The target is a rhodanese domain-containing protein from Pseudomonadota, or possibly one domain of it.

Target sequence: MRTLTLAALVLLCTGCTLHPTEVQKTPVRPDQAVVFDIDGTLTPRPRSIFTPREDAATAVRRFADQGYKIIYLSARVRSLQSGIPEWLAEHGFPEGSIHVPQSHADSADHAAFKTRILQRYQQNGWHFVAAYGDSSTDFEAYAAVGIDKSRVYALQRAGQSTCQPGPWRECLASWTEHLASLATPDMVSQ

The starting design, a 65-residue minibinder: MDEISKEDLERILKLLKKEHGDFDVKDAKVYFKDNLVVVKIGDKFFIIDGDEDFSEEEVRKIFGI

Predicted structure:
Amino acid sequence: MRTLTLAALVLLCTGCTLHPTEVQKTPVRPDQAVVFDIDGTLTPRPRSIFTPREDAATAVRRFADQGYKIIYLSARVRSLQSGIPEWLAEHGFPEGSIHVPQSHADSADHAAFKTRILQRYQQNGWHFVAAYGDSSTDFEAYAAVGIDKSRVYALQRAGQSTCQPGPWRECLASWTEHLASLATPDMVSQ
Amino acid sequence: MDEISKEDLERILKLLKKEHGDFDVKDAKVYFKDNLVVVKIGDKFFIIDGDEDFSEEEVRKIFGI
Repeated sequence: MRTLTLAALVLLCTGCTLHPTEVQKTPVRPDQAVVFDIDGTLTPRPRSIFTPREDAATAVRRFADQGYKIIYLSARVRSLQSGIPEWLAEHGFPEGSIHVPQSHADSADHAAFKTRILQRYQQNGWHFVAAYGDSSTDFEAYAAVGIDKSRVYALQRAGQSTCQPGPWRECLASWTEHLASLATPDMVSQ
Repeated sequence: MDEISKEDLERILKLLKKEHGDFDVKDAKVYFKDNLVVVKIGDKFFIIDGDEDFSEEEVRKIFGI
């Protein structure tokens, strides 16, 4: 009785360990990334930095589960940046690379800051399949690195009647309505 | 343009206390001018919204503090 129980547990753990170190190439989407602004994009408004939008984490996780690299690209003021990693984890956002202003120069021109970060990714061979933002500086940076507007989505800030202007495909009132589009092949290819 | 809720401000103050220690949240003062939002805690200043190009000396001049 005791030995059979132990053997059964070992076999189940053996099945779990057959592939724990054999991290395969990302077979479908190697070097493909999705860019997310945080304040106003994953939150309802730029100053509402602690409340996630409904379904935002679900949407980002759907990209992560498909093998895309997740890039969090935020212009959050330096005094409030230290809370970002904990906030993302607390609200169920997937792991990703977090980029925030580090200098006066970065803070003085958010579009230029974001452009420089994205250019570094491109120089390392990354391709952006979608980009999300809420501000015209986001859309300016996305356009500056050649992300076609058909891959750019704007988030409408809470209390506003429209999205900030810029080259984007669609102004989203919520992540909830967007999730249906993420379930179709057209979302990823466009 | 007072879009920072009281609840969010309290959470900002807790974050600043966690990072910079040794102050009572009740000693914090918040200053608003144009698009600049600054929290003063003792002799320290934290820009929590707006243009971060301002030096501490410029912040003191802007708000008379």

The site is mostly loops, including target residues 45–50, 77–80 and 101–104, with neighboring helices supplying S82, G83, E86, S107 and A108. All structures and effects on binding are computed, not measured, and may be mistaken. Each round edits the binder and is compared with the current lead, initially the starting design.

Round 1: what does S5T/E52D do?

Prediction: Binding is improved, and both edits are kept. Binder loop residue 52 retains its hydrogen bonds to target S107 and the R78 backbone. As aspartate it loses one to target H104 but gains a salt bridge with R78, suggesting that the shorter acid fits this arginine better. Position 5 has no lasting contact in either form.

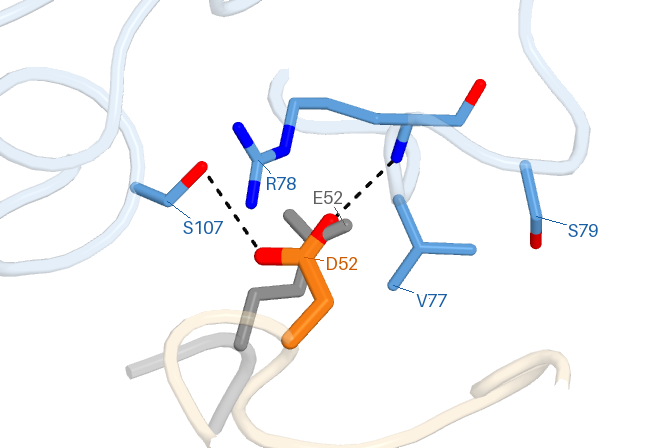
E52D beside target V77, R78 and S107, with the old side chain gray, the new one orange and target residues blue. Each close-up shows one of several predicted models, with close polar atoms joined by dashes; the description keeps to bonds found in a majority of the models.

Round 2: how does D8E/L15F/D53F fare?

Prediction: The modelled interface improves, and this becomes the current lead. In the binder's first helix, E8 trades packing on target F50 for an R45 salt bridge and an S48 hydrogen bond, while F15 adds target F50 to leucine's contacts with L80 and G83. In the binder loop, D53 rested on target H104, whereas F53 also covers R78, Q102, S103 and S107. Longer reach and broader aromatic surfaces may both contribute.

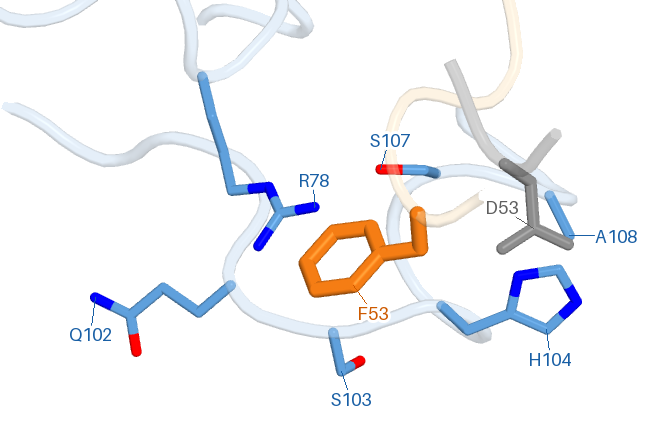
D53F with target R78, Q102, S103, H104 and S107.

Round 3: what follows from I4D/D51S?

Prediction: Binding is reduced, so the lead stays. Near the binder's N-terminus, I4 lay against target R47, but aspartate only grazes R45. Loop residue 51 gives up its hydrogen bond to target H104, and binder E8 loses its salt bridge. Either edit could be responsible.

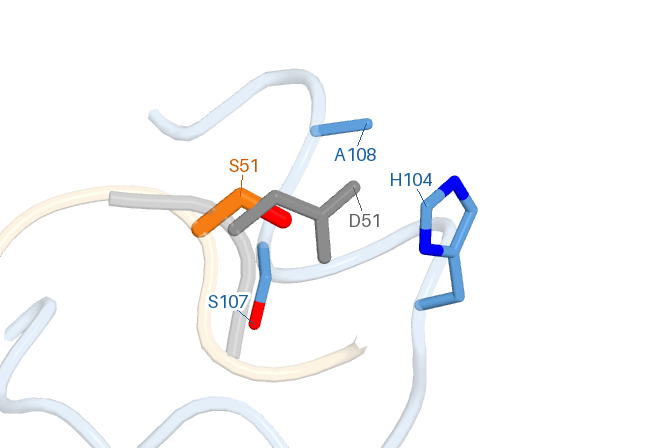
D51S near target H104, S107 and A108.

Round 4: where does I48M/F53Y rank?

Prediction: It ranks lower and is set aside. In the binder's third strand, M48 packs against target L80, which isoleucine only brushed. Y53 keeps most of phenylalanine's packing and adds hydrogen bonds to the target backbone at Q102 and S103. These apparent gains leave the decline unexplained.

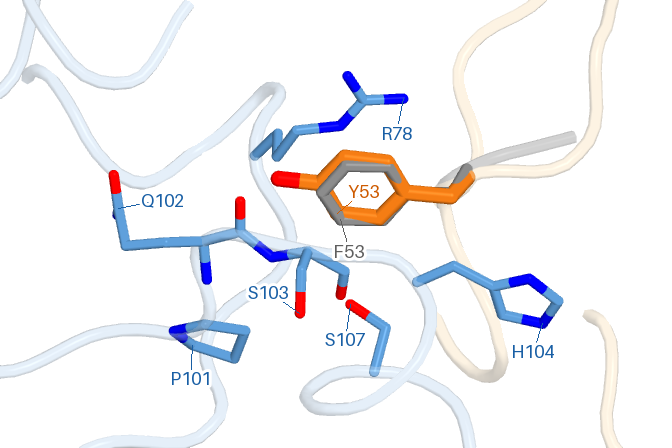
F53Y with target R78, Q102, S103 and H104.

Round 5: what about E8D/F15R/I48M?

Prediction: The combination is strongly deleterious and is dropped. No reliable binding arrangement emerges, so the new contacts are unknown. The edits shorten the acid that reached target R45 and put a charge where binder F15 met target F50 and L80. That charge is a plausible culprit, since D8 and M48 each appeared in earlier designs that did dock.

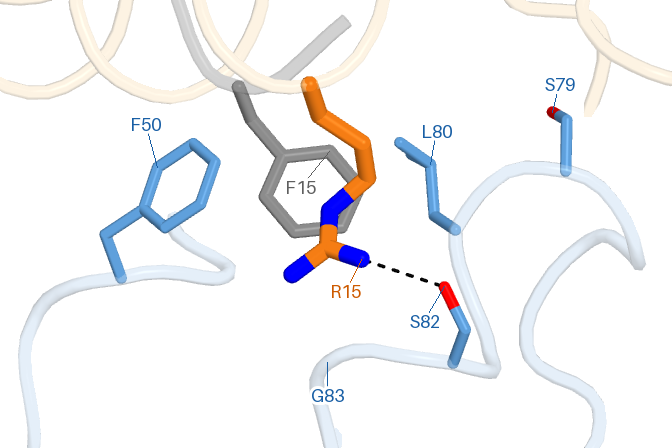
F15R with target F50, L80 and G83.

Round 6: what is the effect of H20L/D52T?

Prediction: The modelled interface deteriorates sharply, and neither edit is kept. Leucine cannot make the hydrogen bond from binder helix residue H20 to the target S79 backbone. Threonine lacks the charge D52 offered target R78, and only skims H104 and S107. Losing these polar anchors probably explains the fall.

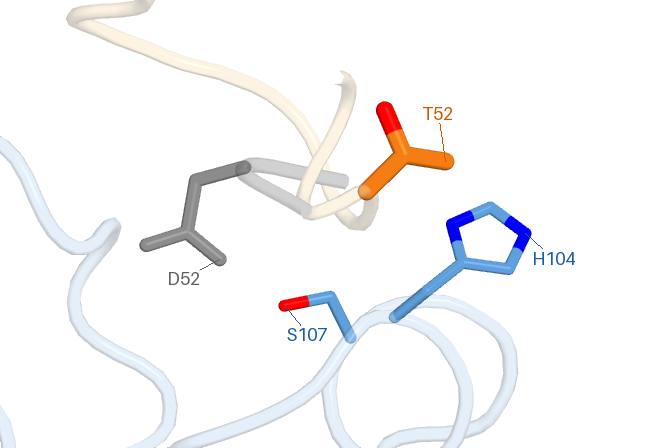
D52T near target H104 and S107, with the old binder laid onto the new pose.

Round 7: how does F46Q/D49E compare?

Prediction: It ranks far lower, leaving the lead in place. In the third strand, residue 46 loses its light touch on target S79. Residue 49 exchanges a salt bridge to target R47 for one to R78, plus hydrogen bonds around S79. The binder shifts, however, and its contacts with target R47 and T51 are disturbed, so the new bonds may cost the wider fit.

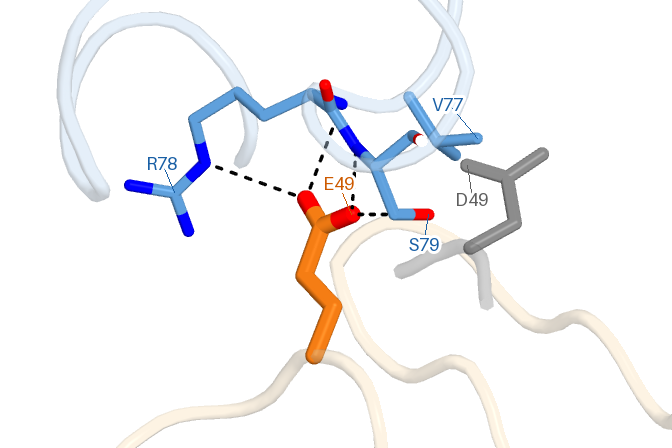
D49E with target V77, R78 and S79, with the old binder laid onto the new pose.

Round 8: what does R11K/G50Q bring?

Prediction: Binding is reduced, and the pair is discarded. In the first helix, K11 preserves arginine's packing on target F50 and hydrogen bond to T51, but not its bond to the F50 backbone. Binder loop residue 50 hardly meets target V77 either way. Replacing its flexible glycine might strain the loop, though the cause is not isolated.

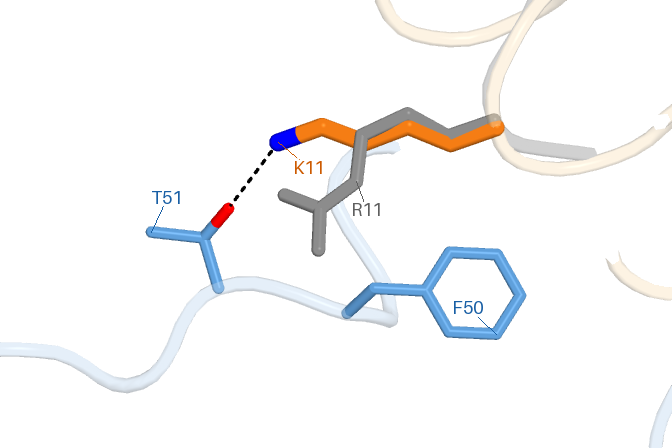
R11K with target F50 and T51.

Round 9: what happens with R11E/F15L/D52K?

Prediction: The set is computed to be highly unfavorable, and the lead stands. The binder finds no dependable placement. The edits reverse a charge beside target F50, remove the ring lying on F50 and L80, and replace the acidic partner of target R78 with lysine. Repulsion from R78 is a reasonable but unproven explanation.

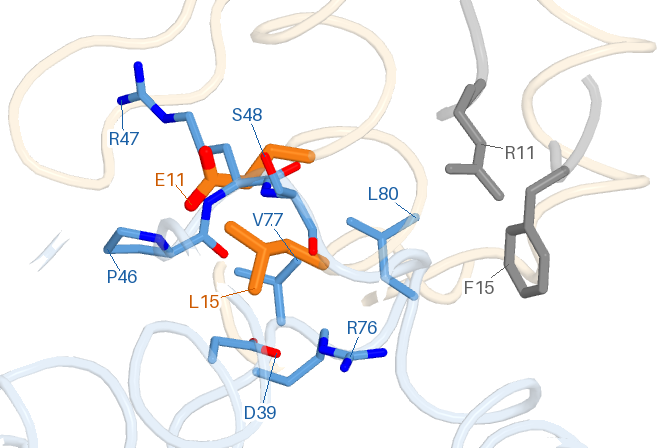
F15L and R11E with target residues including R47, S48, V77 and L80, the variant laid onto the earlier design's pose.

Round 10: how does F23L/D49A perform?

Prediction: The pair is beneficial and is carried forward. Strand residue 49 surrenders its salt bridge to target R47, and alanine only lightly touches R47 and V77. Binder loop residue 23 has no consistent target contact before or after. The contacts do not explain the gain, but that salt bridge appears dispensable.

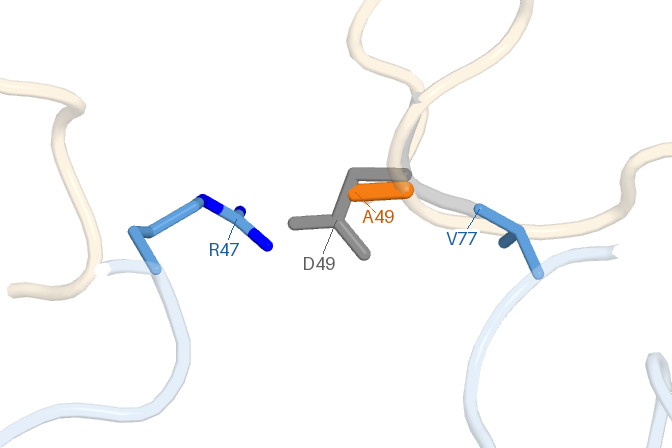
D49A near target R47 and V77.

Round 11: what comes of D51E/F63L?

Prediction: The design ranks higher and takes the lead. Binder E51 keeps the hydrogen bond to target H104 and now also packs against H104 and A108, presumably thanks to its extra methylene. Binder F53 gains target P101 and binder F54 gains H104, although D52 loosens its hold on target R78. Position 63, in the second helix, stays off the interface.

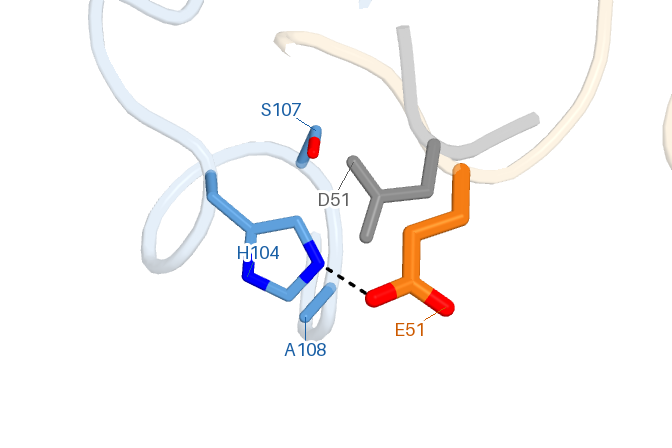
D51E with target H104, S107 and A108.

Round 12: how does R11E/V37M/I47T turn out?

Prediction: Binding is improved, and all three edits are retained. Binder E11 still lies on target F50 but loses the T51 hydrogen bond. Strand residue 47 keeps its backbone bond to target S79, and strand residue 37 makes no stable contact. Binder K18 regains a salt bridge to target E86 that lapsed in round 11. No single edit can be credited, but R11E, also present in round 9, is tolerated here.

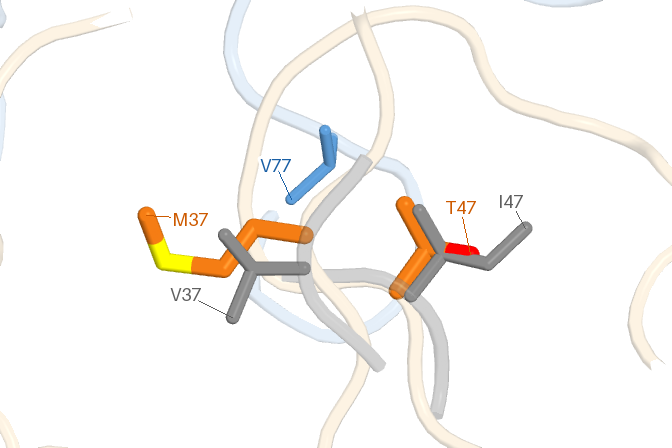
I47T and V37M with target V77.

Round 13: what results from I48F/E51H/F53S?

Prediction: Binding is greatly reduced, and the lead is unchanged. No credible complex is modelled. Serine removes the binder ring covering target R78 and P101–H104, histidine replaces the acid bonded to H104, and phenylalanine adds bulk near target V77 and L80. Lost packing and crowding could both matter.

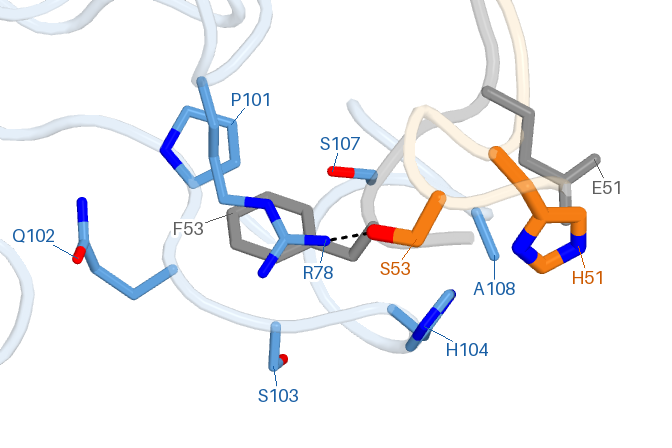
F53S and E51H with target R78, P101–H104, S107 and A108.

Round 14: where does E8K/F53W land?

Prediction: The pair is strongly deleterious and is not adopted. Binder K8 keeps only its packing on target S48, losing the hydrogen bond there and the R45 salt bridge. W53 touches the same target residues as phenylalanine. A positive charge beside target R45 and R47 seems the likelier problem, although tryptophan is not tested alone.

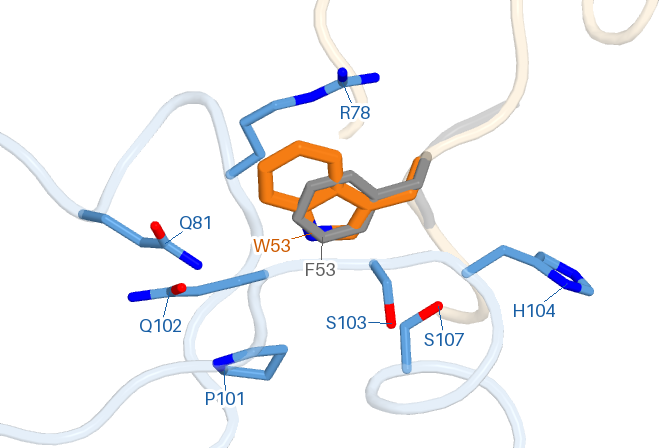
F53W with target R78 and P101–H104.

Round 15: what does D2T/F15Y/F46L change?

Prediction: The modelled interface deteriorates, so the lead holds. Binder residue 2 loses its salt bridge to target R157, and binder K18 loses target E86. Y15 keeps the ring's packing and adds hydrogen bonds to target S82 and the G83 backbone, while L46 still rests on target S79. The new bonds may not repay the lost charge pairs.

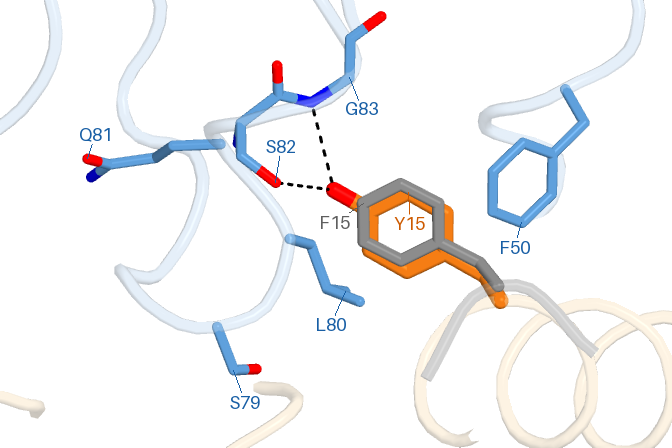
F15Y with target F50, L80, S82 and G83.

Round 16: how does L16I/F46T do?

Prediction: It ranks far lower and is not kept. Binder helix residue 16 remains marginal beside target L80. T46 loses phenylalanine's packing on target S79, and neighboring binder T47 loses its backbone bond to that serine. A large nonpolar residue at 46 may help seat the strand, which would also fit round 7.

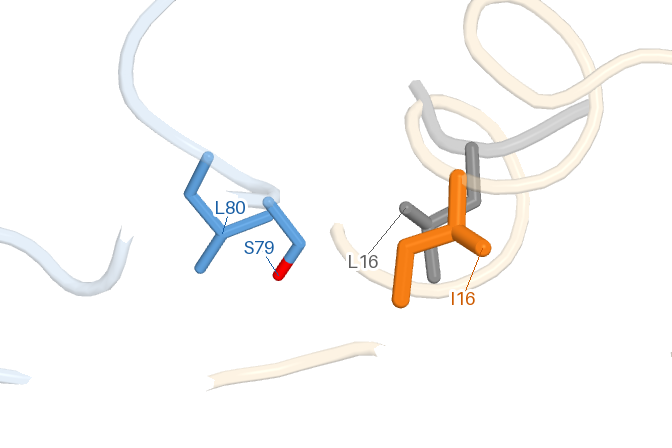
L16I near target S79 and L80.

The best design overall comes from round 12. It combines the edits of rounds 1, 2, 10, 11 and 12, has a confidently modelled interface and ranks far above the start in predicted binding.

Final sequence: MDEITKEELEEILKFLKKEHGDLDVKDAKVYFKDNLMVVKIGDKFFTIAGEDFFSEEEVRKILGI

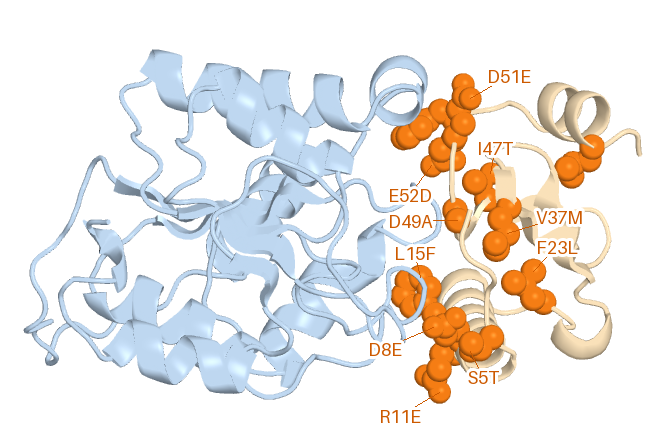
The whole final complex, with the target pale blue, the binder pale orange and side chains that differ from the start as orange spheres.

Although the edits were always tested in groups, the predictions favor a binder with two phenylalanines at the heart of the interface: F15 on target F50, L80 and G83, and F53 across target R78 and P101–H104. Around them they favor acids, with binder D2 at target R157, E8 at R45, E51 at H104 and D52 beside R78. Binder I4 and I12 supply nonpolar packing on target R47 and L80, while binder K18 and E19 meet target E86 and S82. The third strand appears to need a bulky nonpolar residue at 46 and a backbone bond from 47 to target S79, with a small residue sufficient at 49.

The predictions disfavor designs with positive charges at binder positions 8, 15 or 52, polar residues at 46, or a longer acid at 49. Extra hydrogen bonds are no guarantee of better predicted binding, as the variants with tyrosine at 15 or 53 both rank below their phenylalanine leads.